Researcher: The target is superoxide dismutase, with this sequence: MDVHDLLSNLDQVPEAKRQAVINNGGGHANHSLFWSIMSPNGGELGGEIAAAITSTFGSHEAAKEQFVTAATTRFGSGWAWLVLGDSGLEIYSTANQDSPIMQGHTPLLGVDVWEHAYYLKYQNLRPAYVEAWTNVINWTRVNELYIANA

The starting design is a 63-residue minibinder: LDERKELIAALAINRYFKKNPGKTFRDLTIEEMKRALREAGFIGDYSEEDVERILKAFKEALQ

Co-folded model of the target and the binder:
Amino acid sequence: MDVHDLLSNLDQVPEAKRQAVINNGGGHANHSLFWSIMSPNGGELGGEIAAAITSTFGSHEAAKEQFVTAATTRFGSGWAWLVLGDSGLEIYSTANQDSPIMQGHTPLLGVDVWEHAYYLKYQNLRPAYVEAWTNVINWTRVNELYIANA
Amino acid sequence: LDERKELIAALAINRYFKKNPGKTFRDLTIEEMKRALREAGFIGDYSEEDVERILKAFKEALQ
Repeated sequence: MDVHDLLSNLDQVPEAKRQAVINNGGGHANHSLFWSIMSPNGGELGGEIAAAITSTFGSHEAAKEQFVTAATTRFGSGWAWLVLGDSGLEIYSTANQDSPIMQGHTPLLGVDVWEHAYYLKYQNLRPAYVEAWTNVINWTRVNELYIANA
Repeated sequence: LDERKELIAALAINRYFKKNPGKTFRDLTIEEMKRALREAGFIGDYSEEDVERILKAFKEALQ
């Protein structure tokens, strides 16, 4: 059973092991996605994901503001996400290594806001880190994920 | 200095240190930075000059 199947079916995992599955499985899924949707060359938002973002949030700028807010207001360690949810695109944050997969959602991108992820360059300046991070999103890859799952 | 390359390099170095307990930023080498970038999948996006400049900038900022 792969990590996605485990996270999707936590109620079938013995209760005593569920938190370990979340920590290790969620951590693996979260970081695998994180590294897969970044590019040091950035990318231009376009394609079907751009249209979906505008339709859902009103504009790229409105979506970015909502994403930055989710990331910067997450108390403690966690992640902020753009997901394909039950009724379309959603933006929200999760604690620790919790994954949107646990809610039946498909993560399209996510930013790691555990302090040690950004401390080298940004120390305790999470808002500056998140703002800079939005510029390294590989929108081509995000669009591929959207198309495959929408 | 390209902020995007610097950000991803910082993230890749943090990932590398998590996998290599006992290493510190004080003595980070060019070869270790290249390894960090390679393991994170970004080595092809960085020239030798990029690696040298970014590592120097990181060490200066952390001093």

Where does it sit?

Modeller: Its first helix lies across a mostly helical site. The target offers a hydrophobic patch including Phe34, Trp35, Met38, Tyr129, Trp133 and Val136, bordered by the Pro40 loop and the stretch from His116 to Lys121. All structures and binding effects here are computed predictions, not laboratory measurements.

Researcher: The first variant makes the binder substitutions N14E, D45Y and L62N. What do they change?

Modeller: Binder Asn14, in helix 1, hydrogen-bonds to the backbone of target His116 and Ala117. Binder Asp45, in a loop, touches target Pro40, and Leu62, in helix 3, touches target Leu120. Predicted affinity increases, making this the working design. Glu14 bonds to the backbone of target Leu120, Tyr45 covers target Pro40 and Asn41, and Asn62 makes little contact. Better loop coverage may help, but no substitution is isolated.

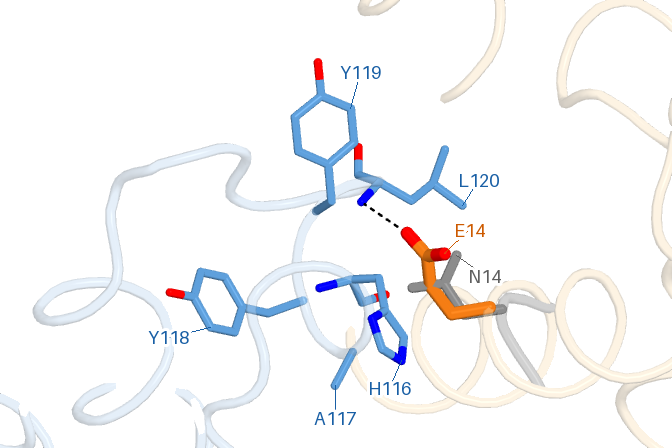
N14E beside target His116 to Leu120, with the old side chain gray, the new one orange and target residues blue. In every panel, a dashed line is a polar contact in that particular model; the text goes by what most predictions agree on, which may be fewer bonds.

Researcher: What about K5Y, K18E and D50E?

Modeller: Binder Lys5 and Lys18 only graze target Pro40 and His31, respectively, and Asp50 has no lasting contact. Predicted affinity is essentially unchanged, so the working design stays. Tyr5 hydrogen-bonds to target Asn41 and Glu18 to target His116, leaving the lack of gain unexplained.

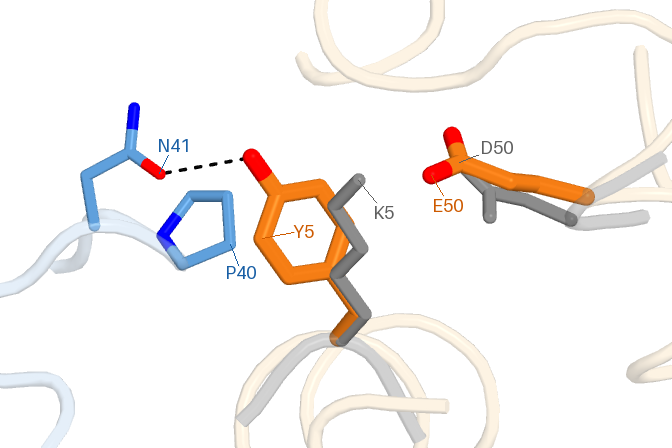
K5Y and D50E, with target Pro40 and Asn41.

Researcher: And D2N, E14D and I43L?

Modeller: Of these binder positions, only Glu14 engages the target, at Leu120. The predicted effect is neutral, and nothing is kept. The shorter Asp14 loses the backbone bond, while binder Leu11 and Lys18 pick up contacts that may compensate.

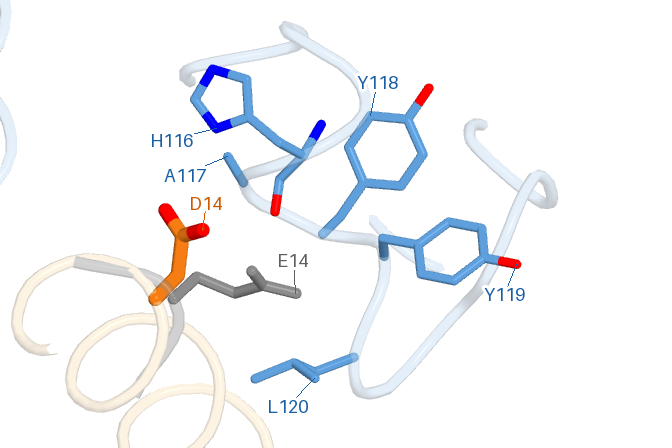
E14D beside target His116 to Leu120.

Researcher: How do L11K, I13M and N62K fare?

Modeller: Binder Leu11 nestles against target Phe34, Trp35, Met38 and Tyr129. Ile13 rests on target Leu120, which Asn62 brushes. Predicted affinity decreases sharply. Lys11 bonds to the backbone of target Ala117, Met13 keeps only faint contact, and Lys62 has none that lasts. Placing a charge among hydrophobic groups is a likely cost.

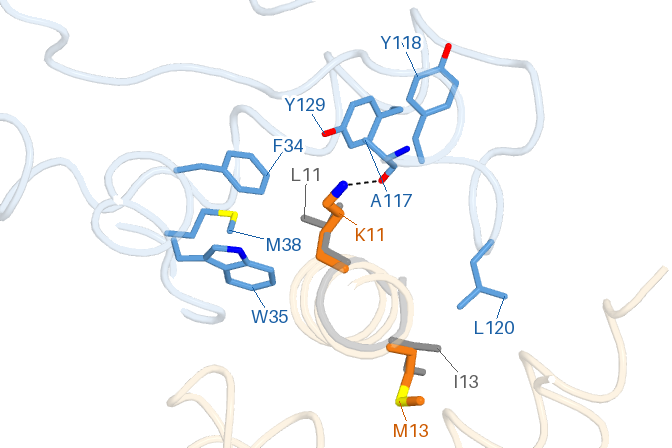
L11K and I13M, with target Phe34, Trp35, Met38 and Leu120.

Researcher: What happens with L7T, L11Y, E14A and F42W?

Modeller: Binder Leu7 contacts target Tyr122, Tyr129, Ala132, Trp133 and Val136, and the binder's loop residue Phe42 covers target Trp35, Met38 and Pro40. Leu11 and Glu14 sit as described. The predicted effect is strongly negative, and the binder cannot be placed reliably. Reshaping three hydrophobic contacts together may spoil the fit.

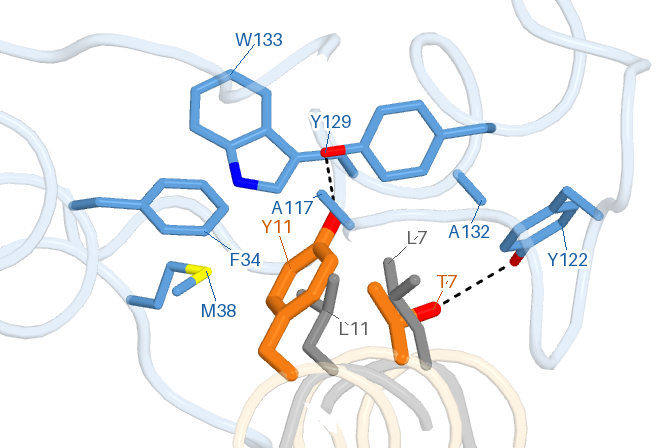
L11Y and L7T, with target Phe34, Met38, Tyr129 and Trp133.

Researcher: And E14Q, K18T and F42L?

Modeller: Binder Glu14 bonds to target Leu120, Lys18 skims target His31, and Phe42 spans target Trp35, Met38 and Pro40. Predicted affinity decreases. Gln14 bonds to the backbone of target His116 instead, Thr18 loses touch, and Leu42 reaches only target Trp35. The lost charge or reduced coverage could be responsible.

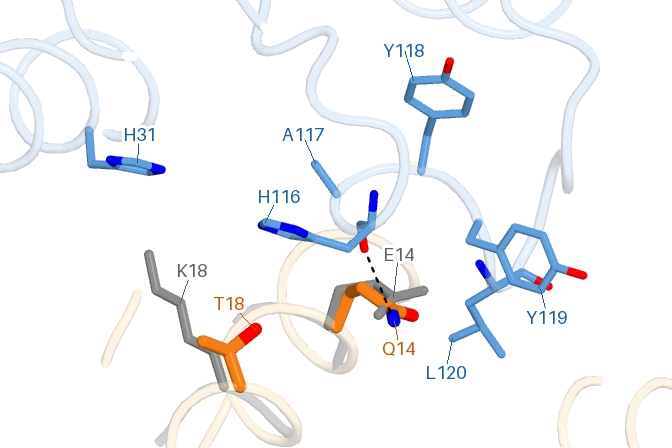
E14Q and K18T, with target His31 and His116 to Leu120.

Researcher: What of E6Q, L11F and R15Y?

Modeller: Binder Glu6 forms a salt bridge with target Lys121, while Leu11 and Arg15 share target Trp35. Here the predicted effect is negative. Phe11 adds target Trp133 and Tyr15 adds target His31, but Gln6 disengages. The extra aromatic contact apparently fails to repay the lost salt bridge, or crowds the site.

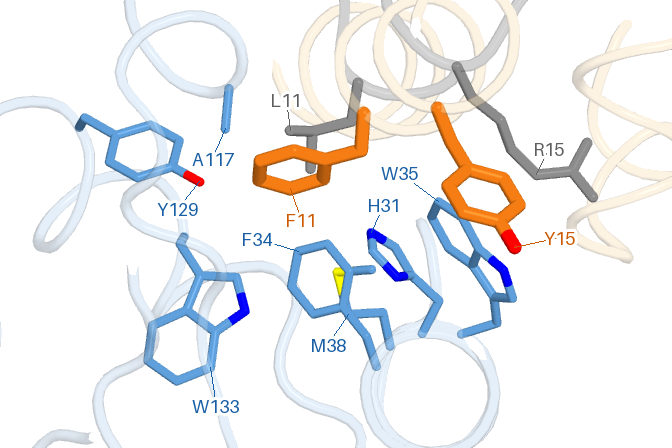
L11F and R15Y, with target His31, Phe34, Trp35 and Trp133.

Researcher: Next come E3Q, K5E and I8F.

Modeller: Binder Glu3 and Lys5 lightly touch target Lys121 and Pro40, respectively, and Ile8 sits against target Ser39, Pro40 and Val136. There is a large decrease in predicted affinity. No dependable binding arrangement emerges, so crowding by the Phe8 ring is only a guess.

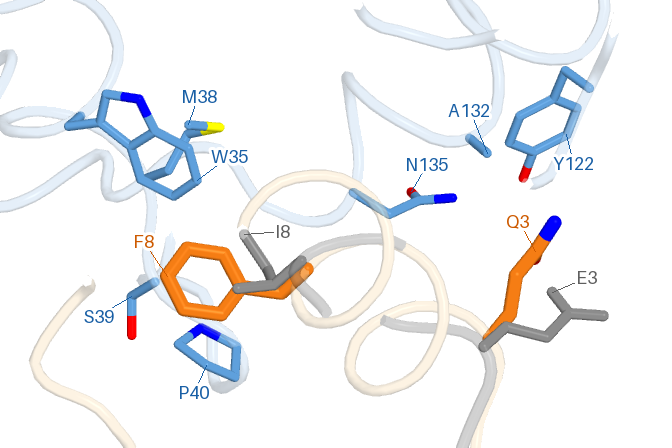
I8F and E3Q, with target Met38, Ser39, Pro40 and Tyr122.

Researcher: Suppose E3Q comes with I8V, L11I and E14K?

Modeller: Binder Glu3 is peripheral, Ile8 and Leu11 meet the hydrophobic patch, and Glu14 bonds to target Leu120. Predicted affinity decreases steeply. Val8 loses target Ser39, Ile11 loses target Tyr129, and Lys14 rests on target Ala117 without the backbone bond. Exact hydrophobic shape may matter, as may the charge reversal.

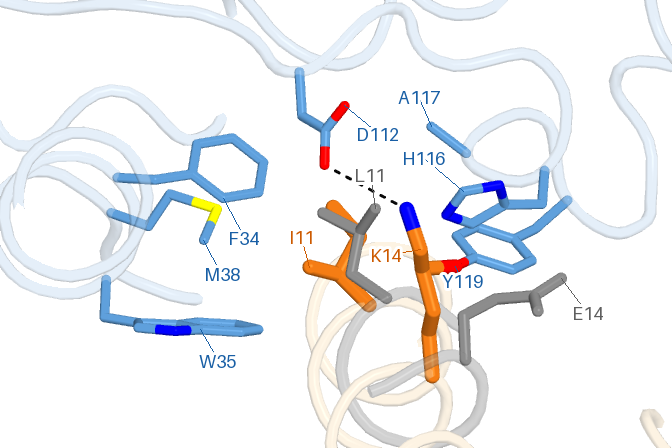
L11I and E14K, with target Phe34, Trp35, Met38 and Ala117.

Researcher: What do L7Y, E14H and Y45F do?

Modeller: Binder Leu7 lies against target Tyr129 and its neighbours, Glu14 against target Leu120, and Tyr45 against target Pro40 and Asn41. The predicted effect is heavily negative. Tyr7 and Phe45 keep their partners, and Tyr7 adds a backbone bond to target Tyr129, while His14 shifts to target His116. Binder Leu11 loses target Tyr129, suggesting that the bulkier Tyr7 disturbs nearby packing.

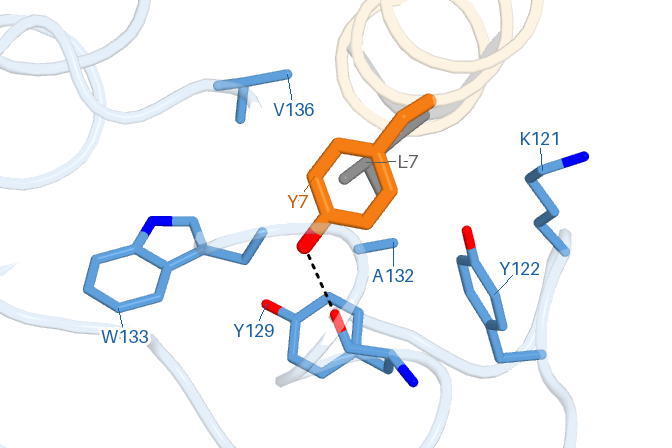
L7Y among target Tyr122, Tyr129, Ala132, Trp133 and Val136.

Researcher: And K5Y and K18E together with F58L?

Modeller: Binder Lys5 and Lys18 make only glancing contacts, while Phe58, in helix 3, leans on target Leu120. Predicted affinity increases, and this becomes the working design. Tyr5 and Glu18 again bond to target Asn41 and His116, Leu58 largely withdraws, and binder Glu3 gains a salt bridge to target Lys121. The same pair is neutral alongside D50E, so either F58L helps or D50E masks a benefit.

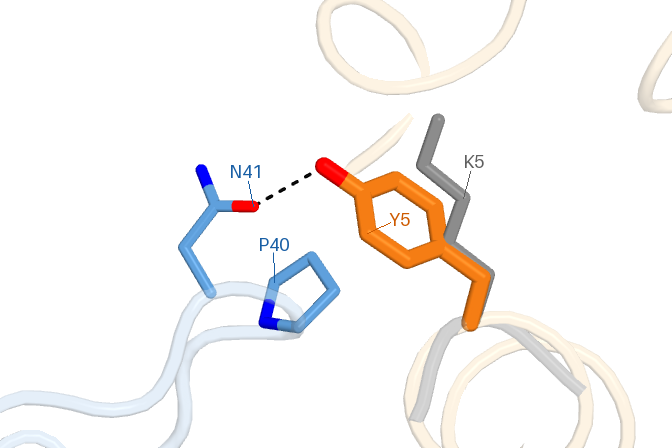
K5Y beside target Pro40 and Asn41.

Researcher: From there, what about Y5W, L7D and E18Y?

Modeller: Binder Tyr5 and Glu18 hold those new hydrogen bonds, and Leu7 occupies the hydrophobic patch. Predicted affinity decreases greatly, with no trustworthy placement of the binder. Stripping water from a charged Asp7 to bury it would probably be costly.

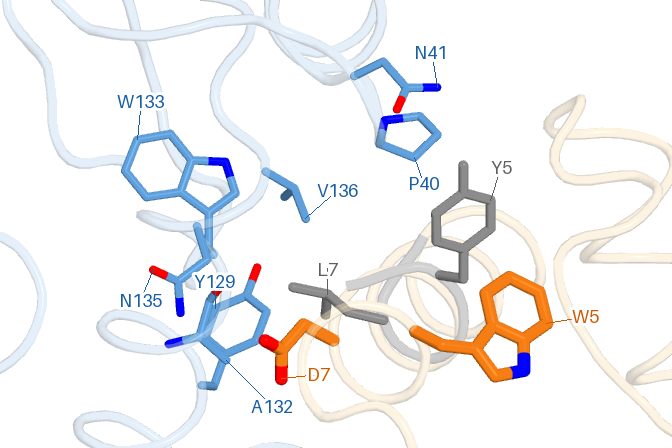
L7D and Y5W, with target Pro40, Asn41, Tyr129 and Trp133.

Researcher: How about E3P, E14D, A40V and A61E?

Modeller: Binder Glu3 pairs with target Lys121, and Glu14 bonds to target Leu120. Binder Ala40, in helix 2, touches target Trp35, while Ala61 has no stable partner. The predicted effect is positive, and all four enter the working design. Asp14 bonds to the backbones of target Tyr119 and Leu120, Val40 stays on target Trp35, and Glu61 takes over the salt bridge that Pro3 gives up. Binder Arg15 also bonds to target His31. These polar contacts may explain the gain, though the earlier neutral variant with E14D suggests that context matters.

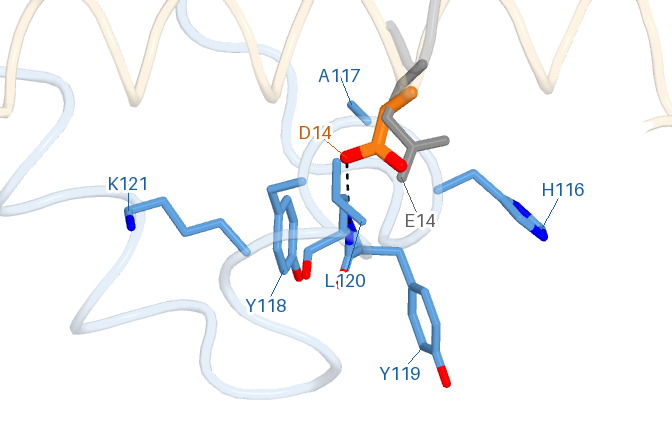
E14D beside target His116 to Lys121.

Researcher: What follows from A10P, F42S and N62E?

Modeller: Binder Ala10 touches target Lys121, Phe42 covers target Trp35, Met38 and Pro40, and Asn62 grazes target Leu120 and Gln123. Predicted affinity decreases. Pro10 keeps its contact, but Ser42 scarcely reaches target Trp35 and Glu62 is unengaged. Lost aromatic packing is a plausible cause, and proline may also distort helix 1.

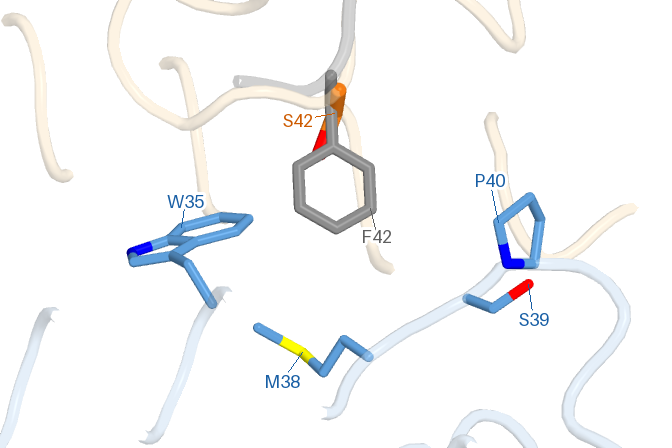
F42S beside target Trp35, Met38, Ser39 and Pro40.

Researcher: And D14F, R15Q and V40Y?

Modeller: Binder Asp14 holds the target backbone at Tyr119 and Leu120, Arg15 bonds to target His31, and Val40 meets target Trp35. The result is a large negative predicted effect. Gln15 and Tyr40 retain those partners, but Phe14 lies on target His116 and Ala117 with neither backbone bond. Its ring cannot replace the carboxylate's hydrogen bonds, which probably contributes.

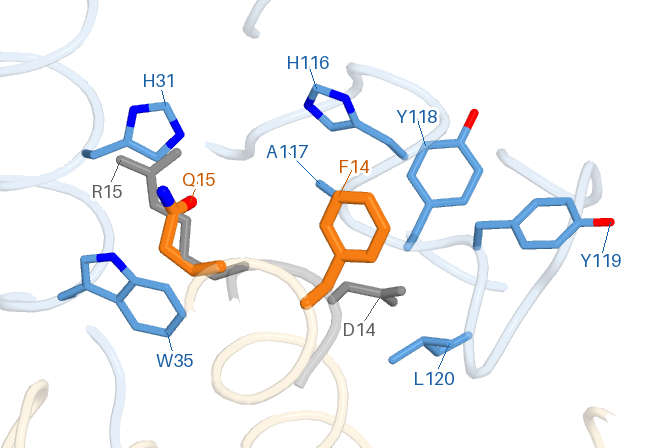
D14F and R15Q, with target His31, Trp35 and His116 to Leu120.

Researcher: What about L7F, E18S, F42Y and Y45L?

Modeller: Binder Leu7 touches target Ala132, Trp133 and Val136, Glu18 touches target His116, and Phe42 and Tyr45 share target Pro40. This variant decreases predicted affinity. Phe7 reaches more aromatic residues, Tyr42 trades target Pro40 for backbone bonds to target Trp35 and Met38, and Leu45 keeps its contact. Binder Ser18 and Arg15 let go of the target histidines, which may outweigh the additions.

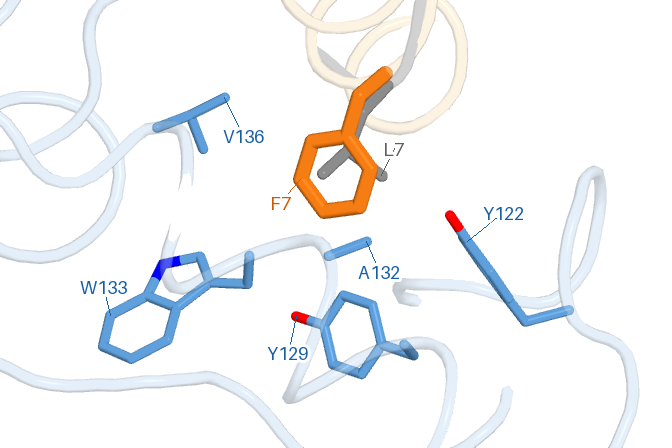
L7F among target Tyr122, Tyr129, Ala132, Trp133 and Val136.

Researcher: And R4A, A10G, V40I and F42M?

Modeller: Binder Arg4 bonds to the backbone of target Pro40 and touches target Val136. Ala10 meets target Lys121, while Val40 and Phe42 share target Trp35. The predicted effect is negative. Ala4 loses the bond, Gly10 makes little contact, Ile40 keeps its partner, and Met42 retains only target Met38. Thinner packing and a helix loosened by glycine are both plausible reasons.

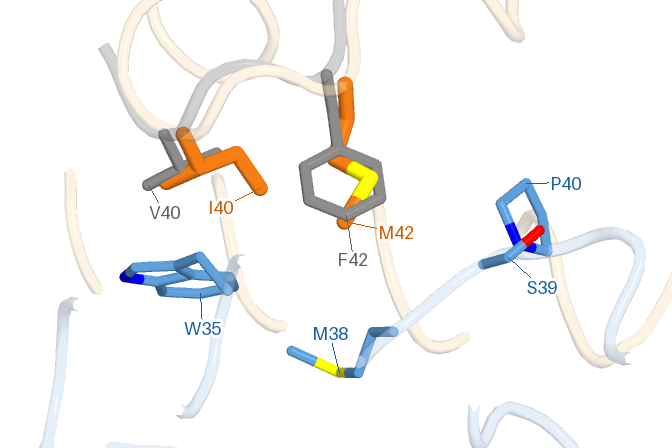
F42M and V40I, with target Trp35, Met38, Ser39 and Pro40.

Researcher: Which design is best overall?

Modeller: It is the working design carrying E3P, K5Y, N14D, K18E, A40V, D45Y, F58L, A61E and L62N relative to the start. Its predicted affinity is far higher, and its interface is modelled with confidence. Its sequence is: LDPRYELIAALAIDRYFEKNPGKTFRDLTIEEMKRALREVGFIGYYSEEDVERILKALKEENQ

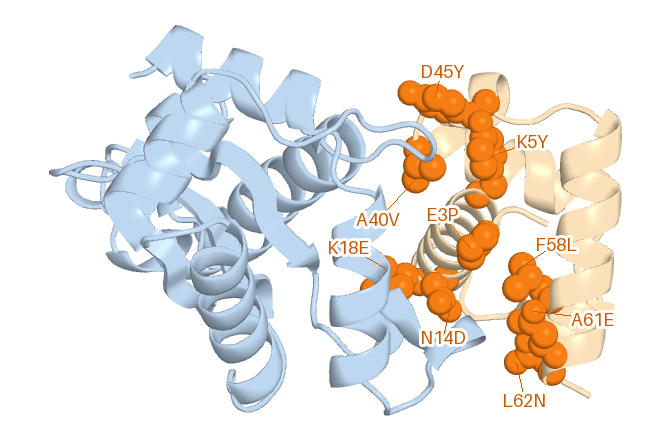
The final complex, with the target pale blue, the binder pale orange and side chains that differ from the start as orange spheres.

Researcher: So what does this target want from a binder?

Modeller: The predictions favor a hydrophobic core of binder Leu7, Ile8, Leu11 and Phe42 against the target surface around Trp35, Pro40, Trp133 and Val136. Every variant altering one of them has lower predicted affinity, although each carries other substitutions too.

Around that core, they favor an acidic side chain at binder position 14, able to hydrogen-bond to the target backbone near Leu120, and glutamates at positions 6 and 61 facing target Lys121. The favored design also places Tyr5 and Tyr45 on the target's Pro40 loop, Arg15 at target His31 and Glu18 at target His116. The predictions argue against charges or larger rings at binder positions 7 and 11, resizing position 8, shrinking position 42, and giving up the acid at position 14, even when a replacement offers extra contacts.